The target was a bacterial DUF3224 domain-containing protein: MMTRKSAFKITHWEEQDNEQWAGGKLTRTLATKEFTGELEGTAALEAIMLRLPGDDGVMSYVGVERIQCAIDGREGTFILTHHAEARRDERQATWKILPGSGTGGLTGIHGSGSITPDHDFILTYAFDEQ

The starting binder was a nanobody, numbered sequentially along its chain: QVQLVESGGGLVQPGGSLRLSCAASGFPFDYYMMNWYRQVPGQGLEWVTSISLGSSTYYADSVKGRFTVSRDNPKSTVSLQMNSLKPEDTGVYYCMAMEIESLFYRHWGQGTQVTVSS

All structures and binding effects here came from computation, and none was measured.

## Mutant 1: Glu99→Lys

With Glu99→Lys, the binder was predicted to perform far worse than the starting design, which remained the incumbent. Glu99, in CDR3, had rested against target His119 and hydrogen-bonded to it. Lysine reversed the charge and replaced a hydrogen-bond acceptor with a longer donor, which probably suited that histidine poorly. The mutant could not be placed reliably on the target, so its own contacts were unknown.

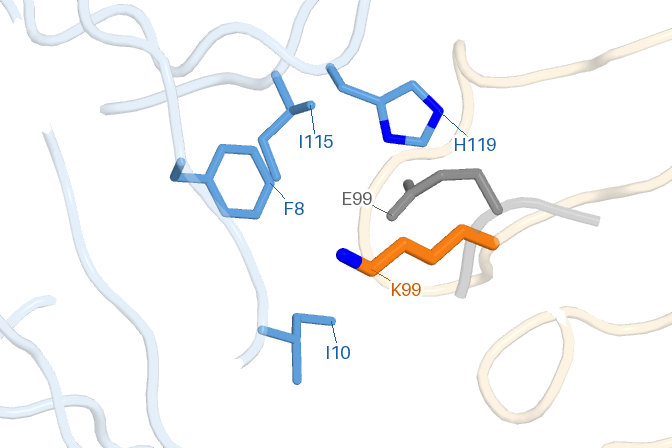
Glu99→Lys near target Phe8, Ile10, Ile115 and His119, with the old side chain gray, the new one orange and target residues blue. These views use one predicted model apiece and draw its polar contacts as dashes; the discussion ignores those that don't recur across predictions.

## Mutant 2: Leu53→Asp + Ser55→Gly

For Leu53→Asp + Ser55→Gly, predicted binding deteriorated sharply relative to the incumbent. In CDR2, Leu53 had packed against target Trp13, while Ser55 only grazed target Glu15. No dependable model of the new complex emerged. Putting a carboxylate against an indole ring, with an acidic residue nearby, was a plausible cause, but glycine could also have loosened the loop.

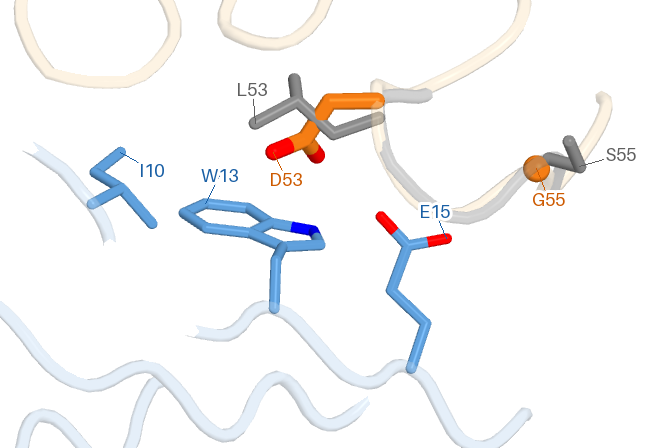
Leu53→Asp + Ser55→Gly laid onto the earlier design's pose, with target Ile10, Trp13 and Glu15.

## Mutant 3: Leu53→Phe

Next to the incumbent, the Leu53→Phe mutant was predicted to bind worse. Phenylalanine kept the contact with target Trp13 and also reached target Ile10, and new contacts appeared between CDR1 and target Pro117 and Asp118. In CDR3, however, Ile100 came away from target Met49, and Tyr105 stopped packing against target Ile115. The bigger ring may have shifted the binder at the expense of hydrophobic packing elsewhere.

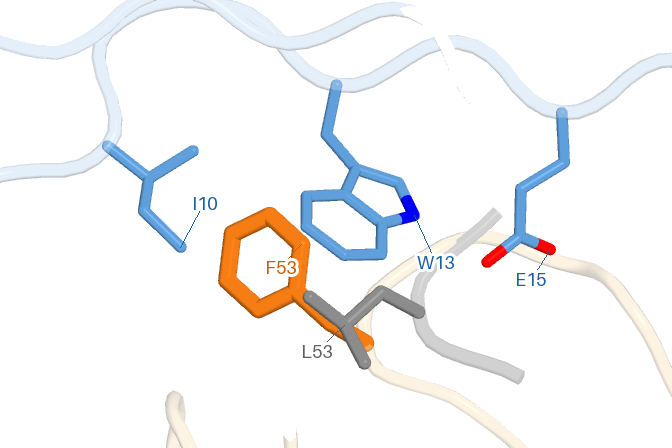
Leu53→Phe beside target Ile10, Trp13 and Glu15.

## Mutant 4: Gly54→Asn

The computed outcome for Gly54→Asn was a wash, and the incumbent stayed. The backbone of this CDR2 glycine had hydrogen-bonded to target Glu15, whereas asparagine leaned on target Trp13. Binder Ser56 lost its side-chain bond to target Glu15 as binder Tyr58 gained one. Likewise, binder Ser50 let go of target Arg51 while binder Tyr32 bonded to the backbone of target Pro117. These and other exchanges apparently cancelled out.

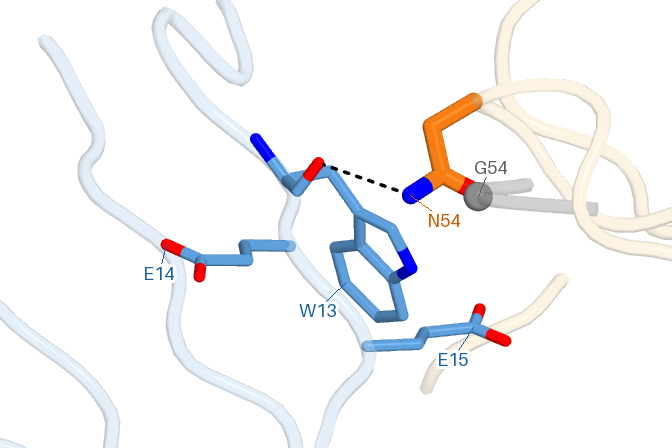
Gly54→Asn beside target Trp13, Glu14 and Glu15.

## Mutant 5: Pro28→Asp

The predicted binding outlook for Pro28→Asp was positive, and this mutant became the incumbent. Neither residue at this CDR1 position made a persistent contact with the target, so the contacts did not explain the gain. A change in loop flexibility or overall charge was possible, but only a guess.

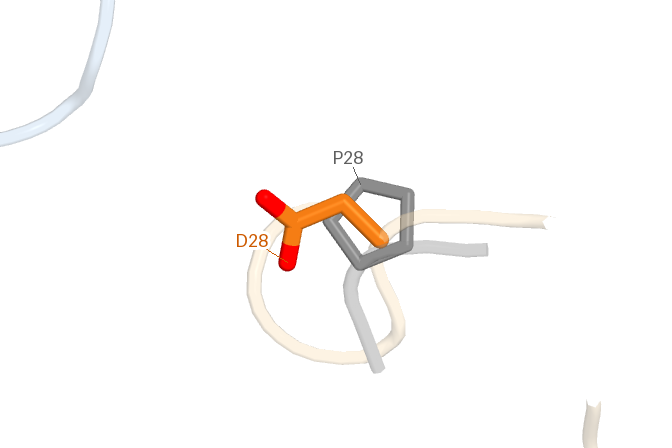
Pro28→Asp, with no target residue close enough to be drawn.

## Mutant 6: Ser55→Gln + Ser56→Arg

The Ser55→Gln + Ser56→Arg mutant was expected to bind far less tightly than the incumbent. Binder Ser56 had hydrogen-bonded to target Glu15 through both backbone and hydroxyl. Arginine instead lay against that glutamate, bonded to its backbone and formed a salt bridge with target Asp17, while binder Gln55 found no lasting partner.

Further away, binder Met33 lost target Met59, and framework Trp47 lost its packing with target Pro53 and its backbone bond to target Asp55. The two longer side chains may have displaced the binder, costing more than the salt bridge was worth.

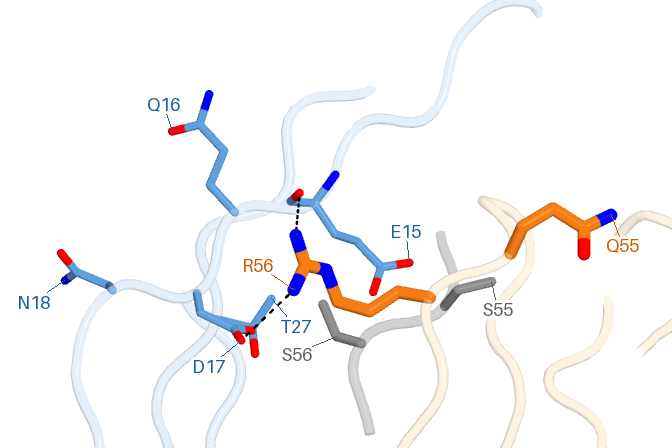
Ser55→Gln + Ser56→Arg near target Glu15, Gln16, Asp17, Asn18 and Thr27.

## Mutant 7: Ser52→Pro + Ile100→Met

With Ser52→Pro + Ile100→Met, the binder was predicted to fall far short of the incumbent. Ser52 in CDR2 had hydrogen-bonded to target Glu15, and Ile100 in CDR3 had sat against target Trp13. The mutant's binding mode was too uncertain to interpret. Proline removed a hydroxyl and constrained the backbone, while methionine replaced a branched side chain with a more flexible one. Either could have been responsible.

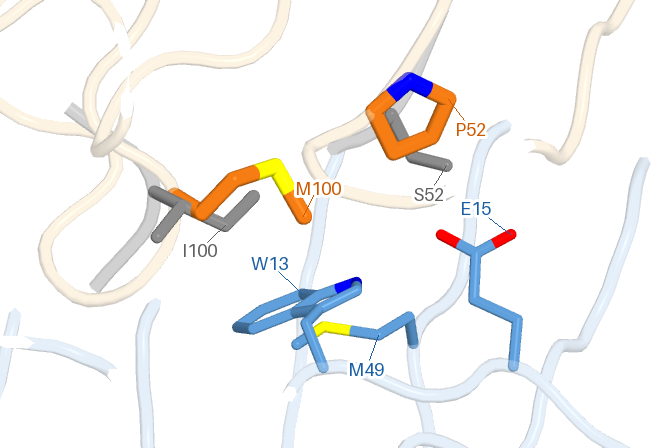
Ser52→Pro + Ile100→Met with target Trp13, Glu15 and Met49.

## Mutant 8: Arg106→Tyr

For Arg106→Tyr, modelled binding dropped steeply relative to the incumbent. Arg106 in CDR3 had lain against target Arg91 despite their like charges. Tyrosine kept that packing and removed the apparent repulsion, but binder Met98 lost contact with target Met59. Arginines can stack on one another, so the original pairing may have been useful, or binder Arg106 may have helped hold CDR3 in shape.

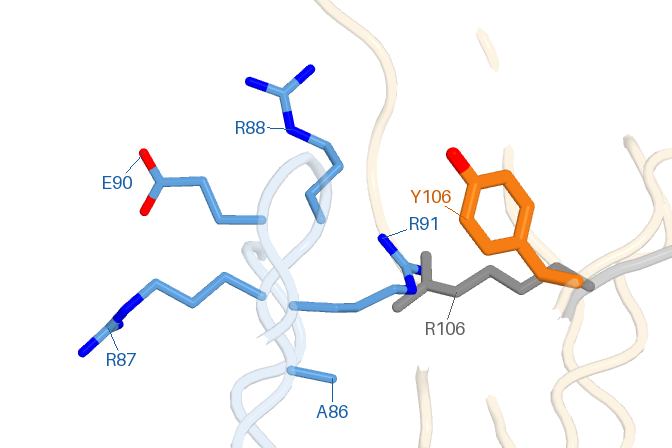
Arg106→Tyr near target Ala86, Arg87, Arg88, Glu90 and Arg91.

## Mutant 9: Tyr58→Asn

Compared with the incumbent, the Tyr58→Asn mutant was predicted to bind much worse. Tyr58 in CDR2 had packed against target Lys25 and Arg51 and hydrogen-bonded to target Thr27. Asparagine merely brushed the lysine. Binder Trp47 also lost target Pro53 and Gly57, and binder Ser56 lost a hydrogen bond to target Glu15. An aromatic ring offers a broad surface to long basic side chains, which a short amide probably could not replace.

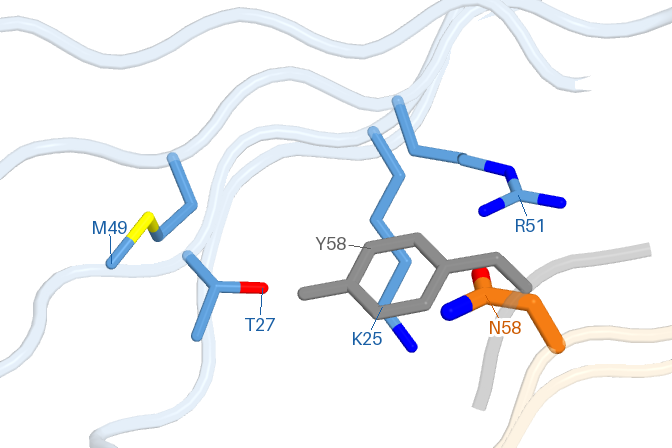
Tyr58→Asn among target Lys25, Thr27, Met49 and Arg51.

## Mutant 10: Ser52→Pro + Tyr105→Lys

The computed outcome for Ser52→Pro + Tyr105→Lys was a large loss against the incumbent. Tyr105 in CDR3 had covered target Ile115, Thr116 and Pro117 and hydrogen-bonded to the isoleucine's backbone. The mutations removed both that ring and the serine hydroxyl that had served target Glu15, and no trustworthy pose resulted. Proline at binder position 52 had now accompanied two such failures, which made it suspect, although neither mutant isolated it.

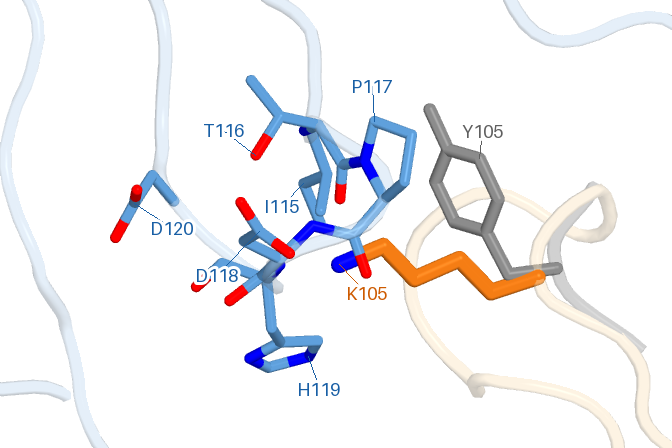
Tyr105→Lys laid onto the earlier design's pose, with target Ile115 through Asp120.

## Mutant 11: Thr57→Ala + Phe104→Lys

For Thr57→Ala + Phe104→Lys, the predicted binding outlook was favorable, and both mutations joined Pro28→Asp in the incumbent. Position 57 in CDR2 hydrogen-bonded to target Lys25 through its backbone, so alanine kept the bond. In CDR3, Phe104 had rested on target Arg91, which the new lysine hardly reached.

Binder Ser56 gained a hydrogen bond to target Asp17, and binder Tyr31 lost contact with target Lys9. Neither replaced side chain appeared essential, but the gain could not be assigned to one mutation.

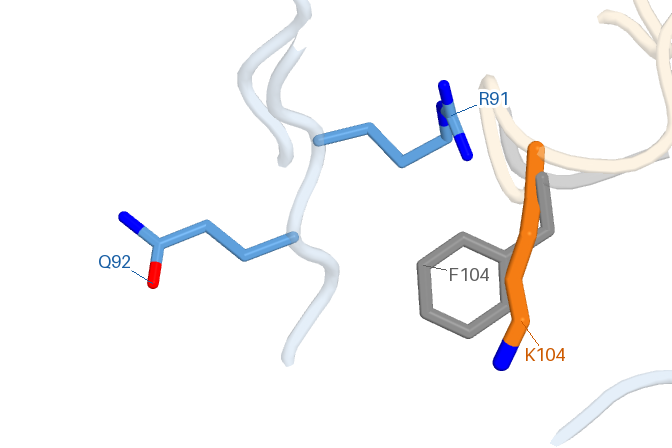
Phe104→Lys beside target Arg91 and Gln92.

## Mutant 12: Tyr105→Lys

The Tyr105→Lys mutant was expected to bind far more weakly than the incumbent. Lysine still touched target Pro117, but gave up the packing with target Ile115 and Thr116 and the hydrogen bond to the target backbone. Framework Glu46 and Trp47 also lost contacts with target Asp55 and Pro53, respectively, and new contacts from binder Tyr31 and Tyr58 did not compensate. This mutation was thus damaging even without Ser52→Pro, probably because a flexible, charged chain could not cover that largely nonpolar patch as a ring did.

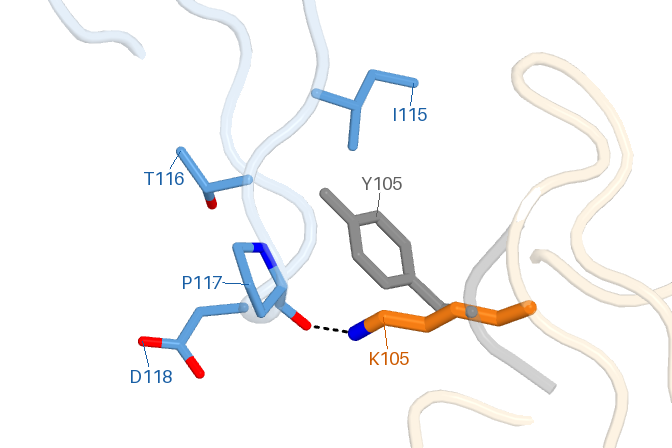
Tyr105→Lys beside target Ile115, Thr116, Pro117 and Asp118.

## Mutant 13: Ser56→His + Glu99→Asp

With Ser56→His + Glu99→Asp, the binder was predicted to underperform the incumbent by a wide margin. Histidine pressed against target Glu15 and kept a side-chain hydrogen bond to it, but lost serine's bond to target Asp17. The backbone bonds from binder positions 54 and 56 to target Glu15 also disappeared. Binder Asp99 still hydrogen-bonded to target His119 but no longer packed against it. Crowding in CDR2, shorter reach in CDR3 or both could have explained the loss.

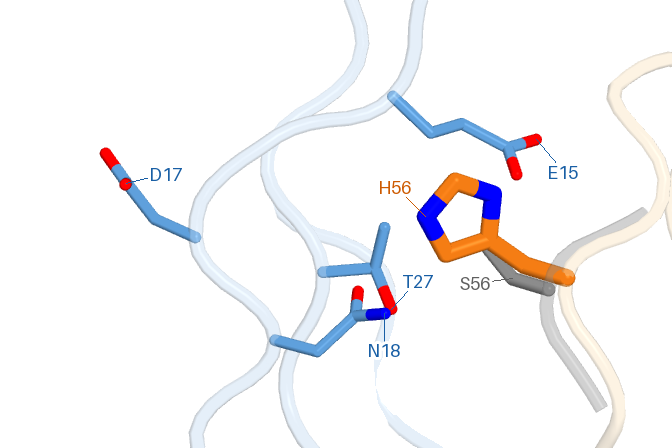
Ser56→His near target Glu15, Asp17, Asn18 and Thr27.

## Mutant 14: Ser55→His

For Ser55→His, predicted binding was essentially unchanged from the incumbent, and the mutation was not kept. Histidine, like serine, made only glancing contact with target Glu15, and no other contacts changed. This CDR2 side chain probably faced mostly solvent, where a ring could fit without contributing.

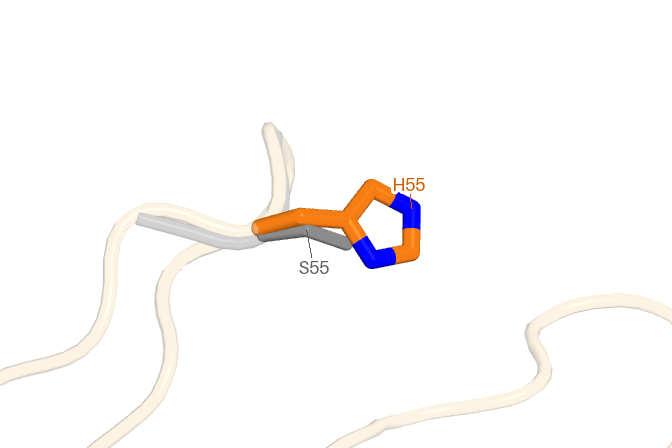
Ser55→His, with no target residue near enough to be shown.

## Mutant 15: Tyr58→Asn

Next to the incumbent, which now carried Ala57 and Lys104, the Tyr58→Asn mutant was predicted to bind worse. Asparagine packed against target Arg51 this time, but lost tyrosine's contacts with target Lys25 and Thr27. Framework packing against target Pro53 and Asp55 went too, as did a bond from binder Ser56 to target Glu15. The penalty was milder than before, but both backgrounds suggested that an amide could not span the same surface as the ring.

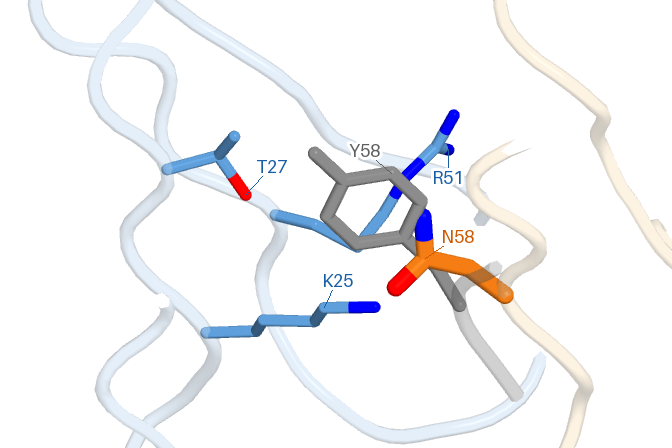
Tyr58→Asn with target Lys25, Thr27 and Arg51.

## Mutant 16: Tyr31→Ser

The computed outcome for Tyr31→Ser was a gain over the incumbent, and the mutation was carried forward. Tyr31 in CDR1 had touched target Ile10 and His119, and serine kept only the histidine. Framework Trp47 left target Arg51, gaining contact with target Gly54 and a backbone hydrogen bond to target Asp55. Framework Glu46 moved away from that same aspartate. The smaller residue may have let the binder settle differently and relieved repulsion between the two acids.

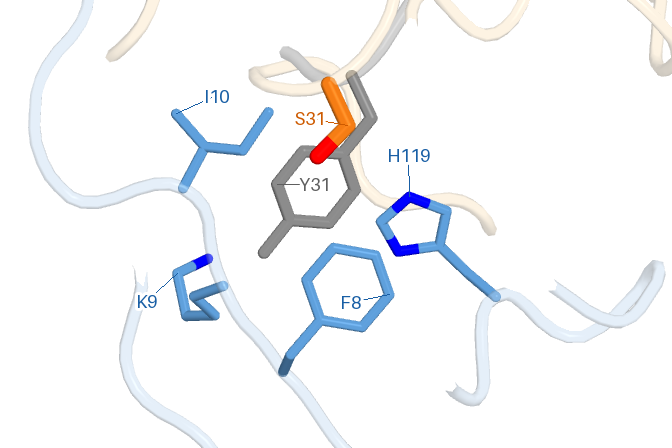
Tyr31→Ser near target Phe8, Lys9, Ile10 and His119.

## Mutant 17: Gly54→Ala + Ser56→Asn

The Gly54→Ala + Ser56→Asn mutant was expected to bind less tightly than the incumbent. Binder Gly54 had only skimmed target Trp13 and Glu15. Alanine packed against the glutamate, and asparagine hydrogen-bonded to it as serine had. However, binder Ala57 lost its backbone bond to target Lys25, and binder Trp47 lost target Pro53 and Gly54. Added bulk in CDR2 may have pushed neighboring contacts apart, though the two mutations' effects could not be separated.

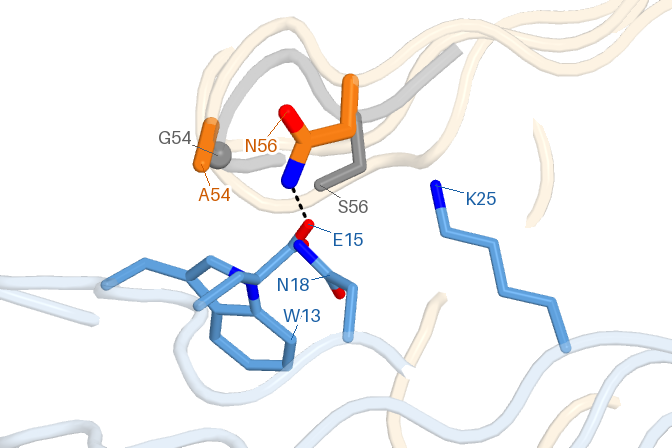
Gly54→Ala + Ser56→Asn near target Trp13, Glu15, Asn18 and Lys25.

## What this target wanted

The best design carried Pro28→Asp + Tyr31→Ser + Thr57→Ala + Phe104→Lys. It had a confidently modelled interface and was predicted to bind far better than the starting nanobody.

Its sequence was: QVQLVESGGGLVQPGGSLRLSCAASGFDFDSYMMNWYRQVPGQGLEWVTSISLGSSAYYADSVKGRFTVSRDNPKSTVSLQMNSLKPEDTGVYYCMAMEIESLKYRHWGQGTQVTVSS

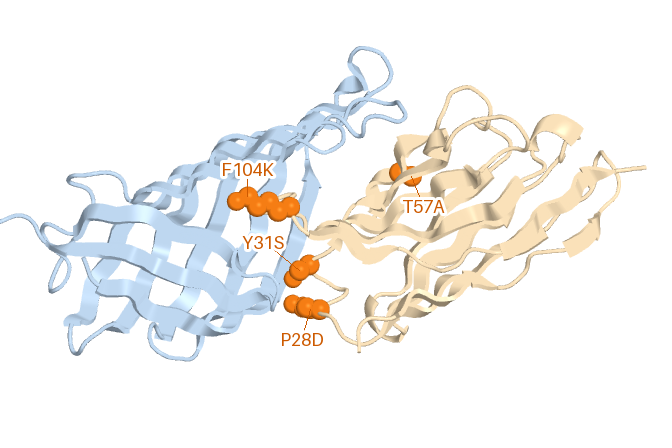
The whole final complex, with the target pale blue, the binder pale orange and side chains that differ from the start as orange spheres.

The predictions favored keeping tyrosine at binder position 58, against target Lys25 and Arg51, and at 105, across target Ile115 to Pro117. They also favored a medium-sized hydrophobe, Leu53, against target Trp13, along with Glu99 against target His119 and Arg106 against target Arg91. Small polar binder residues, Ser52 and Ser56, appeared to suit target Glu15, and binder Ile100 to suit target Trp13 and Met49, although these were only changed in double mutants.

Other contacts in the model were never tested by mutation. Binder Glu101 formed a salt bridge with target Lys33, binder Met33 and Leu103 packed against target Met59, binder Ser50 bonded to target Arg51, and framework Trp47 lay along the target loop from Pro53 to Asp55.

Predicted gains came from binder positions whose side chains appeared peripheral: aspartate at 28, serine at 31, and alanine at 57 together with lysine at 104. The predictions disfavored lysine at 99 or 105, asparagine at 58, and an aromatic ring at 53 or 106. They also went against the double mutants that put proline at 52, aspartate at 53 or a larger side chain at 56, even when a new salt bridge formed.